Changing a minibinder against the Era KH domain

The target, the KH type-2 domain of the GTPase Era from Halalkalibacterium halodurans: IREKVLHLTREEIPHSIAVVIEQIKRRQHQDTVYIGATIVVERSSQKGIIIGKQGKMLKEVGQQARADIEALLGSKVFLELWVKVQK

The starting binder, 78 residues long: MSKEYIERLLEENPEEVDEILEEMEEVLKKIIITGSKKEGIKRAIFEILPIFMAVAIEKGNEELLKKLIKIVILEALA

The predicted pose of the binder on its target:
């Protein structure tokens, strides 16, 4: 009962973030995989938090994600991230 | 959990793989939203990802690849 009440309380908080993979491209003449992705949030305040001061946090997230994806794929990756507010 | 197990699971019960990946996404989203310090859960997810990624690449499974990349981005946000 206690665990169920805690679970219900957390579900009352709206899920306010999603990631959408817009495209994945591999160019035959380059060993670079292009990945375009959008981080979708519900509120402009959340967008500001994710982007951070002067876009610094988004850059750091993108650099970390790119490095992780490169390690997992074994290929050079060009990662573009956008942040979008959607109700 | 081994590569051979995941390969068999994808061929015999792909819905179970989808459920595993969806659970990973939901856990990471909750960490991001709540600011929770659940490093053990993040680490457990990160130990499993390379196995799924190797299978996705070997089988040319683009949909699995997209789901895995999504999870990596979520982990970086968490």
């Amino acid at each position: 009962i206690r665990e169920k009440v805690l679970h219900l309380t957390r579900e009352e908080i709206p899920h306010s973030i999603a990631v959408v993979i817009e495209q994945i491209k591999r160019r035959q003449h380059q060993d670079t995989v292009y990945i375009g992705a959008t981080i979708v949030v519900e509120r402009s305040s959340q967008k500001g938090i994710i982007i951070g001061k002067q876009g610094k946090m988004l850059k750091e997230v993108g650099q970390q994600a790119r490095a992780d994806i490169e390690a997992l794929l074994g290929s050079k990756v060009f990662l573009e991230l956008w942040v979008k507010v959607q109700k | 959990m081994s590569k051979e197990y995941i390969e068999r699971l994808l061929e015999e019960n792909p819905e179970e793989v989808d459920e595993i990946l969806e659970e990973m996404e939901e856990v990471l989203k909750k960490i991001i939203i709540t600011g929770s310090k659940k490093e053990g859960i993040k680490r457990a997810i990160f130990e499993i990802l390379p196995i799924f990624m190797a299978v996705a690449i070997e089988k040319g499974n683009e949909e699995l690849l997209k789901k895995l990349i999504k999870i990596v981005i979520l982990e970086a946000l968490a």

The site is largely hydrophobic, running from target strand residues such as Val19, Ile21 and Ile39 to a helical face bearing Val61, Ala65, Asp68 and Leu72. The binder lays helix 4 between them, with helix 3 against the helical face and helix 2 beside the target's His15 and Ile17 loop. All structures and outcomes here are computed, and none comes from an experiment. Every change is made to the binder, on the current lead, which is initially the starting sequence.

1. Q: Binder Lys59 has no stable contact, while Leu77 in helix 4 touches target Ile39 and Val61. Do Lys59Tyr and Leu77Met leave binding intact? A: Yes, predicted binding is essentially untouched. Tyr59 stays out of contact. Met77 keeps leucine's partners, reaches target Ile50 and forms a backbone hydrogen bond to target Lys4, but helix 2 loses target Ile17. Flexible methionine seems a workable substitute, though neither change is kept.

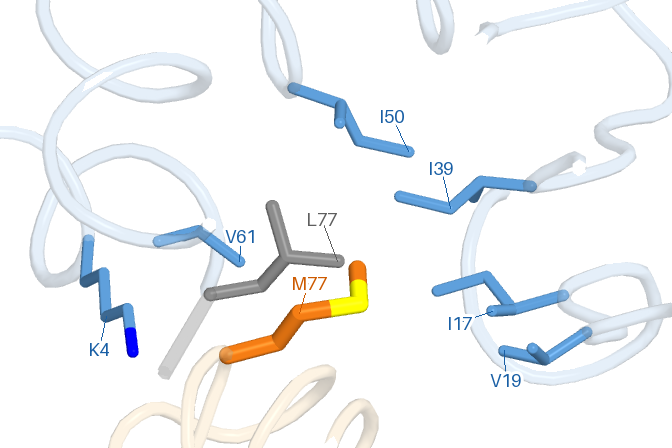
Leu77Met, with the old side chain gray, the new one orange, and target residues including Ile39, Ile50 and Val61 blue. Here and below, any dashes link polar atoms that lie close in one sampled model; some don't hold up in repeat predictions, and the text doesn't count them.

2. Q: Binder Ile33 meets target His15 and Ile17, Pro50 meets target Leu72, and Ile73 meets target Val19 and Leu81. Is Ile33Ser with Pro50Leu and Ile73Leu an upgrade? A: No, a large predicted downgrade. The binder cannot be placed reliably. Lost hydrophobic surface or altered side-chain shape could be responsible, but no single change can be blamed.

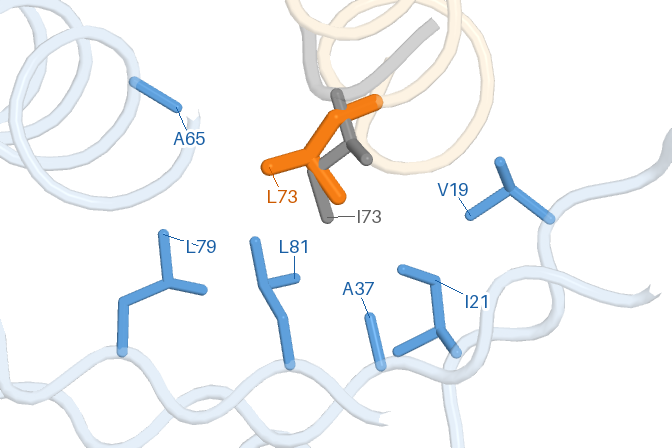
Ile73Leu among target residues including Val19, Ala37 and Leu81.

3. Q: Binder Leu77 sits against target Ile39 and Val61. Judge the Leu77Phe design: does binding drop? A: Yes, predicted binding drops. Phe77 adds target Ile50 and Leu58, yet binder Ile73 loses target Leu81 and binder Ala76 loses target Gln64. The rigid ring probably displaces its helix in a way that methionine does not.

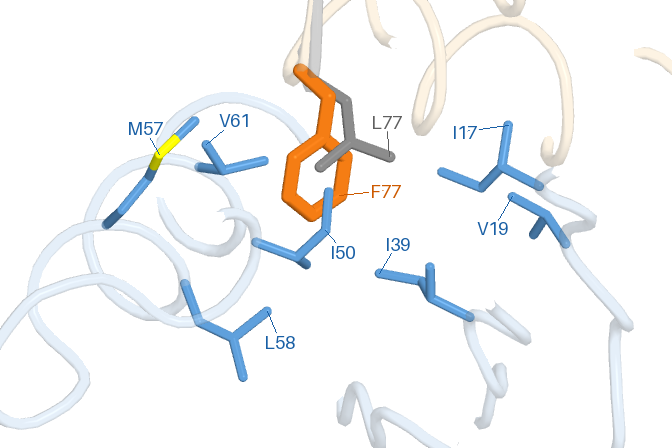
Leu77Phe with target Ile39, Ile50, Leu58 and Val61.

4. Q: In binder helix 4, Leu65 touches target Ile24, and Lys70 lies across target Val19 and Ile21. Up, down, or flat: binding after Leu65Gln and Lys70Phe? A: Far down, in the prediction. Phe70 keeps lysine's partners, but Gln65 makes no lasting contact, and helix 3 loses target Asp68 and Leu73. Polarity at 65, bulk at 70, or both may unsettle the helices.

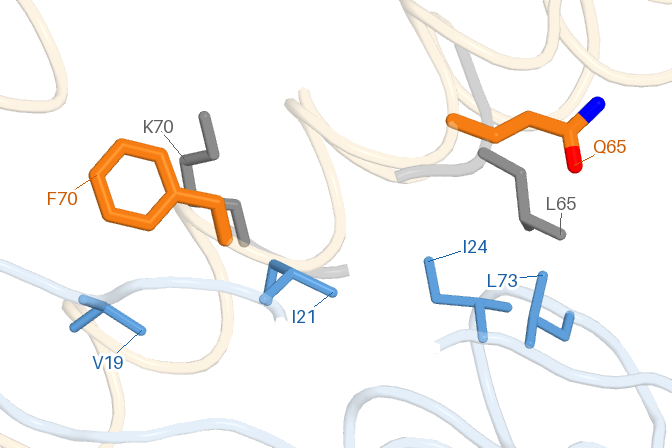
Lys70Phe and Leu65Gln with target Val19, Ile21, Ile24 and Leu73.

5. Q: Binder Ile69 in helix 4 nestles among target Ile21, Ile24 and Ile35. Does Ile69Met weaken binding? A: Yes, it is predicted to, severely. No dependable binding arrangement emerges. This lone change suggests that the target's isoleucine cluster needs a compact, branched partner, and that hydrophobicity alone is insufficient.

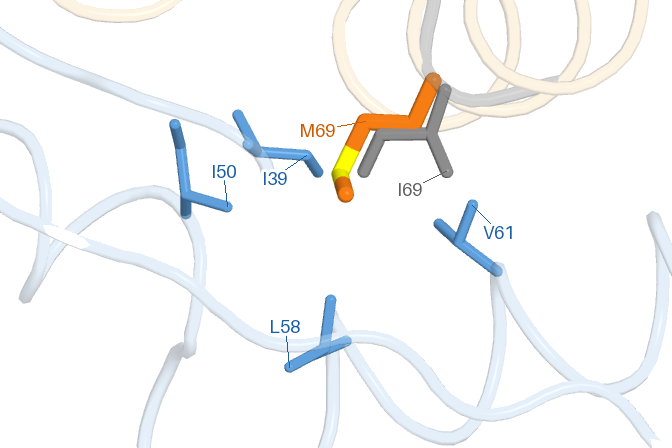
Ile69Met, with the old binder overlaid on the new pose, near target Ile39, Ile50, Leu58 and Val61.

6. Q: Binder Leu74 covers target Val19, and Leu77 contacts target Ile39 and Val61. Do Leu74Trp and Leu77Thr leave binding intact? A: No, they greatly impair predicted binding. The binder's placement becomes uncertain. Tryptophan may crowd the strand, or small, polar threonine may underfill a hydrophobic pocket.

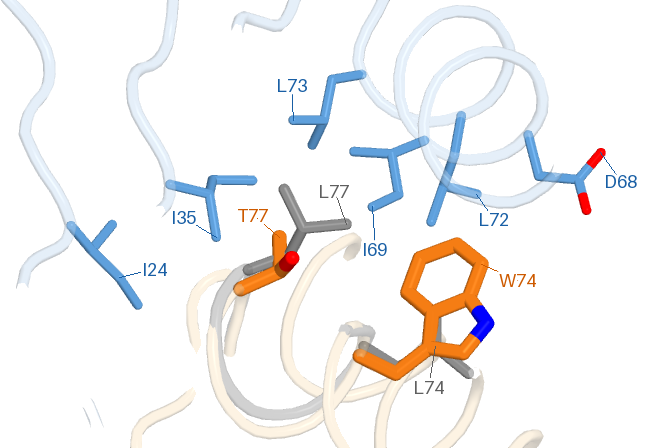
Leu77Thr and Leu74Trp, with the old binder overlaid on the new pose, near target Ile24, Ile35, Ile69 and Leu72.

7. Q: Binder Ile69 rests on target Ile21, Ile24 and Ile35. Is Ile69Val an upgrade? A: No, more of a predicted sidegrade, so the current lead stays. Val69 reaches the same target residues. Valine shares isoleucine's branching near the backbone, which may explain why it is tolerated where methionine is not.

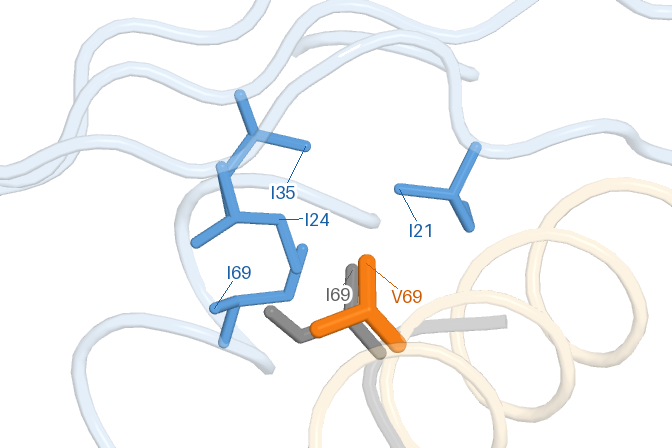
Ile69Val facing target Ile21, Ile24, Ile35 and Ile69.

8. Q: Binder Glu26 in helix 2 only grazes target His15. Judge the Glu26Arg design: does binding drop? A: No, predicted binding holds steady. Arg26 leans on target Val5 and Thr9, while binder Ile33 trades target Ile17 for Ile13. These peripheral contacts seem to offer little net benefit, and the change is not kept.

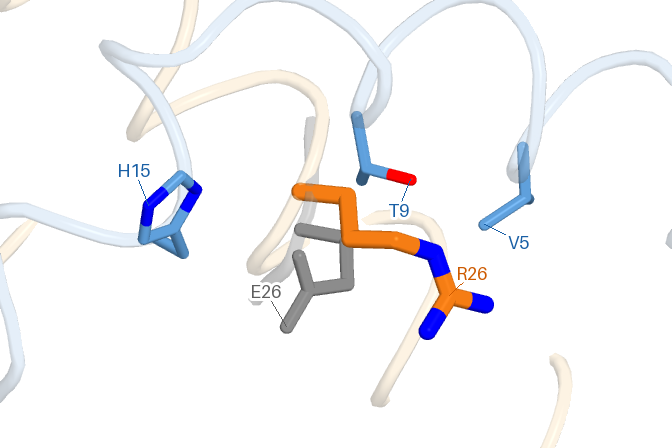
Glu26Arg with target Val5, Thr9 and His15.

9. Q: In binder helix 3, Phe46 touches target Asp68 and Pro50 touches target Leu72; in helix 4, Lys70 spans target Val19 and Ile21. Up, down, or flat: binding after Phe46Tyr, Pro50Glu and Lys70Ala? A: Up, by prediction, and this becomes the current lead. Tyr46 adds target Leu72, while Glu50 and Ala70 keep their predecessors' partners. Removing a proline and adding alanine could steady the helices, but the three contributions are not separated.

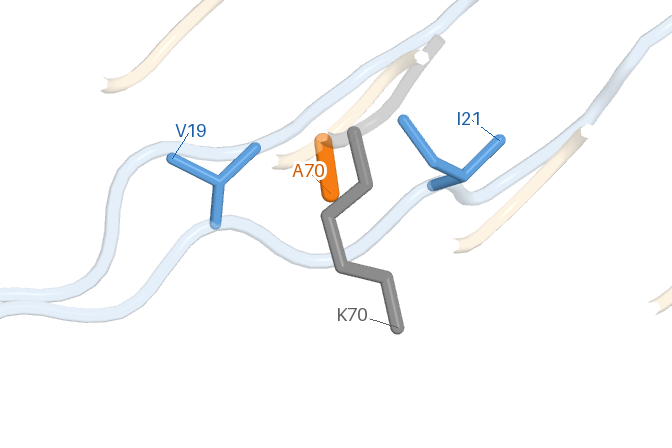
Lys70Ala opposite target Val19 and Ile21.

10. Q: Neither Ser36 in a binder loop nor Ile48 in helix 3 contacts the target consistently. Do Ser36Ile and Ile48Lys weaken binding? A: No, they strengthen predicted binding, and both join the current lead. Neither new side chain engages the target steadily, so the contacts do not explain the gain.

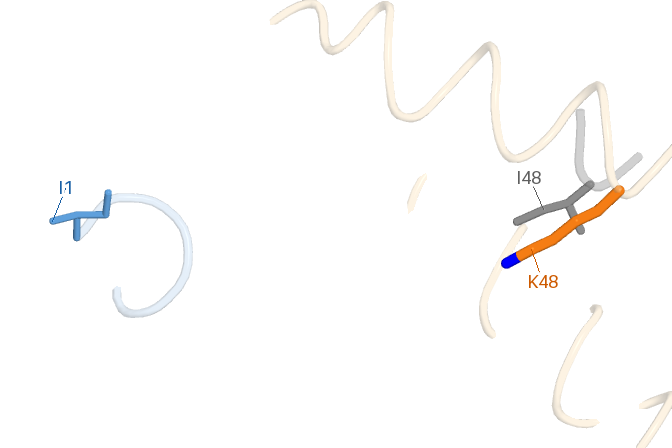
Ile48Lys with target Ile1.

11. Q: Binder Lys30 in helix 2 brushes target Arg10, and Ala70 touches target Val19 and Ile21. Do Lys30Glu and Ala70Lys leave binding intact? A: Yes, computed binding is essentially untouched, and the current lead stands. Glu30 forms no stable pair with the arginine despite its opposite charge. Lys70 retains alanine's partners, probably through its hydrocarbon stem.

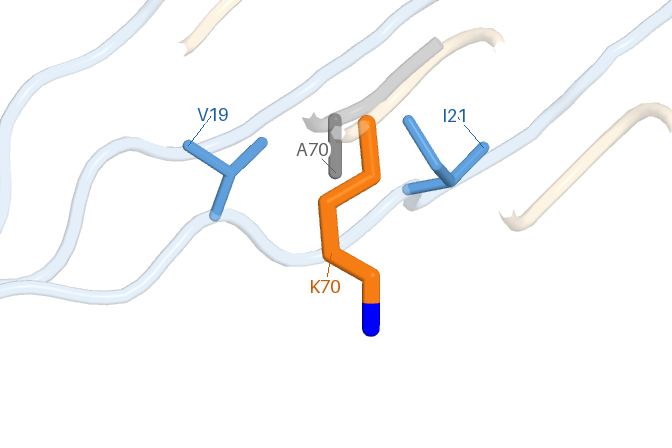
Ala70Lys opposite target Val19 and Ile21.

12. Q: Binder Glu19 in helix 2 has no regular target partner. Is Glu19Arg an upgrade? A: No, the prediction is a sidegrade, and it is not adopted. Arg19 finds no partner either, which probably explains why reversing the charge matters little.

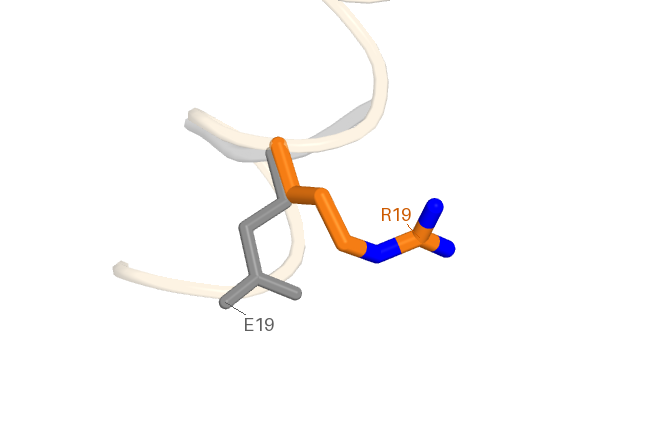
Glu19Arg, with no target residue near enough to draw.

13. Q: Binder Met53 in helix 3 contacts target Leu72; in helix 4, Lys66 contacts target Ile21 and Ile24, and Ile73 contacts target Val19 and Leu81. Judge the Met53Phe, Lys66Phe and Ile73Val design: does binding drop? A: No, modelled binding holds steady, leaving the current lead in place. Those contacts persist, with Phe53 also touching target Leu73 and Val73 reaching target Ile39. The hydrophobic fit seems preserved without being improved.

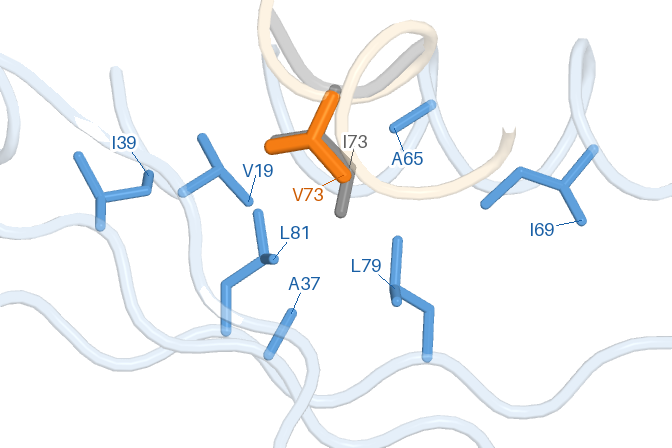
Ile73Val among target residues including Val19, Ile39 and Leu81.

14. Q: Binder Tyr46 lies on target Asp68 and Leu72, Glu50 on target Leu72, and Ala70 on target Val19 and Ile21. Up, down, or flat: binding after Tyr46Phe, Glu50Pro and Ala70Lys? A: Flat, as computed, so the current lead stays. The restored residues touch the same partners. Undoing design 9 costs little now, perhaps because its benefit overlaps with that of design 10, though the contacts do not show why.

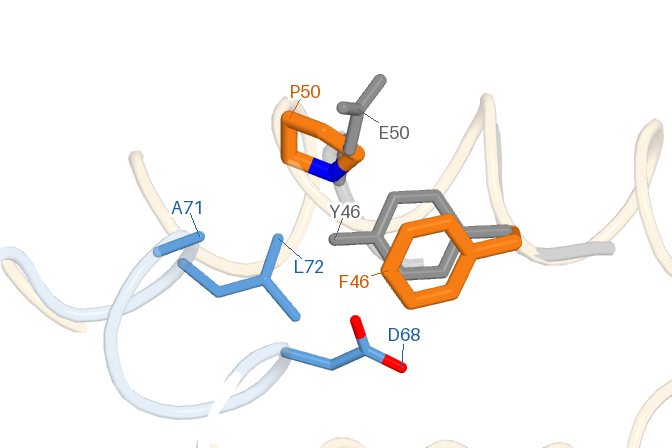
Tyr46Phe and Glu50Pro beside target Asp68, Ala71 and Leu72.

15. Q: Binder Tyr46 touches target Asp68 and Leu72, and Ala76 in helix 4 fits against target Gln64 and Ala65. Do Tyr46Phe and Ala76Gln leave binding intact? A: No, they slightly impair predicted binding. Both positions keep their partners, and Gln76 adds a hydrogen bond to target Asp68. Since Phe46 is tolerated in design 14, a larger, polar residue at 76 is the likelier cost, although it is not tested alone.

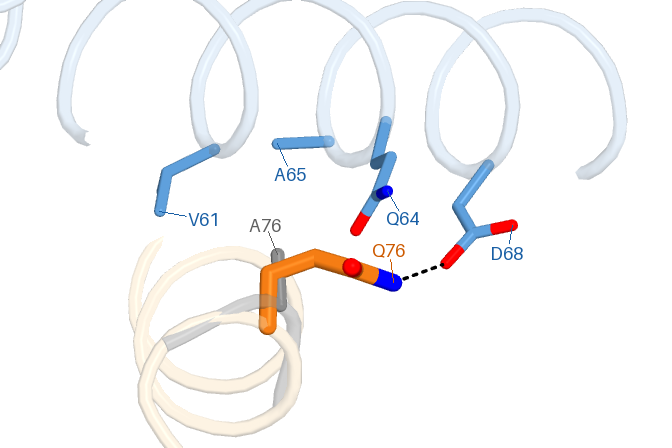
Ala76Gln with target Val61, Gln64, Ala65 and Asp68.

16. Q: Binder Ile33 in helix 2 now touches target Ile13, and Leu65 in helix 4 just skims target Leu73. Do Ile33Pro and Leu65Met make an upgrade? A: No, a sidegrade in the prediction, and neither is kept. Both contacts remain much the same. Proline may be tolerated because position 33 lies near the end of its helix.

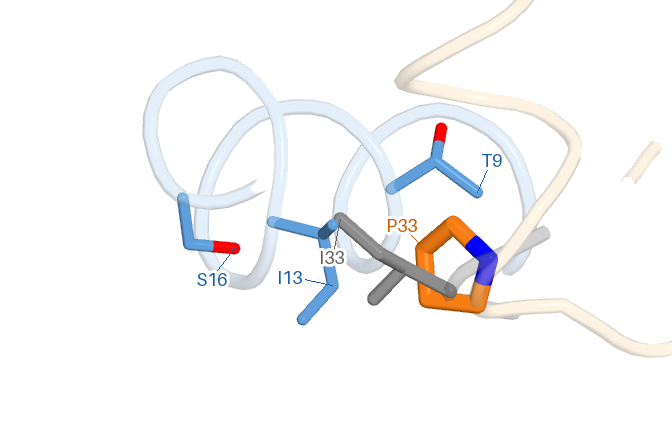
Ile33Pro near target Thr9, Ile13 and Ser16.

17. Q: Binder Ile31 in helix 2 makes no persistent target contact. Judge the Ile31Met design: does binding drop? A: No, predicted binding climbs slightly, making this the current lead. Met31 also stays off the target, so the contacts leave this small gain unexplained.

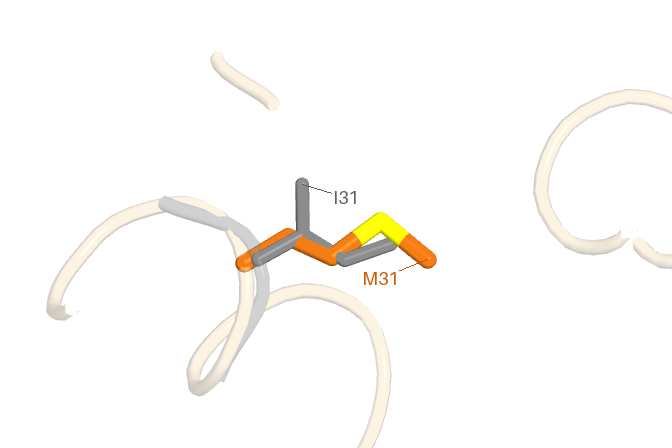
Ile31Met, with no target residue within drawing range.

18. Q: Binder Lys29 in helix 2 rests on target Ile17 and hydrogen-bonds to its backbone. Binder Ala76 meets target Gln64 and Ala65, and Leu77 meets target Ile39 and Val61. Up, down, or flat: binding after Lys29Trp, Ala76Tyr and Leu77Ile? A: Sharply down, by prediction. Trp29 spreads over target His15, Ile17 and Ala18 but loses the hydrogen bond. Tyr76 gains one to target Asp68, and Ile77 loses target Val61. The lost bond, crowding at 76 and a poorer fit at 77 could each contribute.

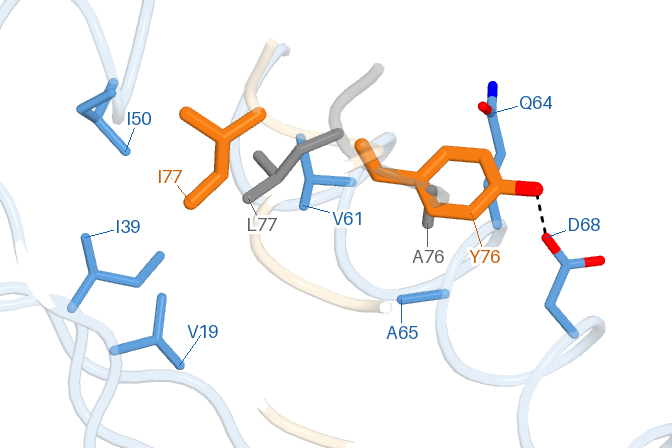
Ala76Tyr and Leu77Ile with target residues including Ile39, Val61, Ala65 and Asp68.

The best overall is design 17, predicted to bind far better than the start. It carries Ile31Met, Ser36Ile, Phe46Tyr, Ile48Lys, Pro50Glu and Lys70Ala.

Its sequence: MSKEYIERLLEENPEEVDEILEEMEEVLKKMIITGIKKEGIKRAIYEKLEIFMAVAIEKGNEELLKKLIAIVILEALA

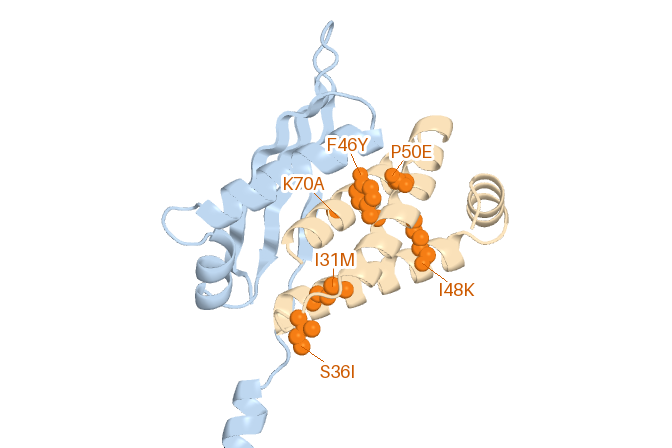
The final complex, with the target pale blue, the binder pale orange, and side chains that differ from the start as orange spheres.

The predictions favor a binder whose helix 4 presents a closely fitted hydrophobic face. Position 69 suits branched isoleucine or valine against target Ile21 and Ile35, and position 73 accepts the same pair against target Val19 and Leu81. Position 77 suits leucine or flexible methionine against target Ile39 and Val61. Around these, the favored designs have alanine or lysine at 70, leucine at 74 and small alanine at 76. Helix 3 covers target Leu72 and Leu73 using an aromatic residue at 46 and hydrophobic ones at 53 and 57, while binder Lys29 holds the backbone of target Ile17.

The predictions disfavor methionine at binder position 69 and phenylalanine at 77. Less certainly, because these come in combinations, they disfavor bulky side chains at 70, 74 and 76, polar ones at 65 and 77, and isoleucine at 77. Extra contacts alone do not ensure better predicted binding, and some gains come from positions off the interface, which are worth exploring while the hydrophobic face is preserved.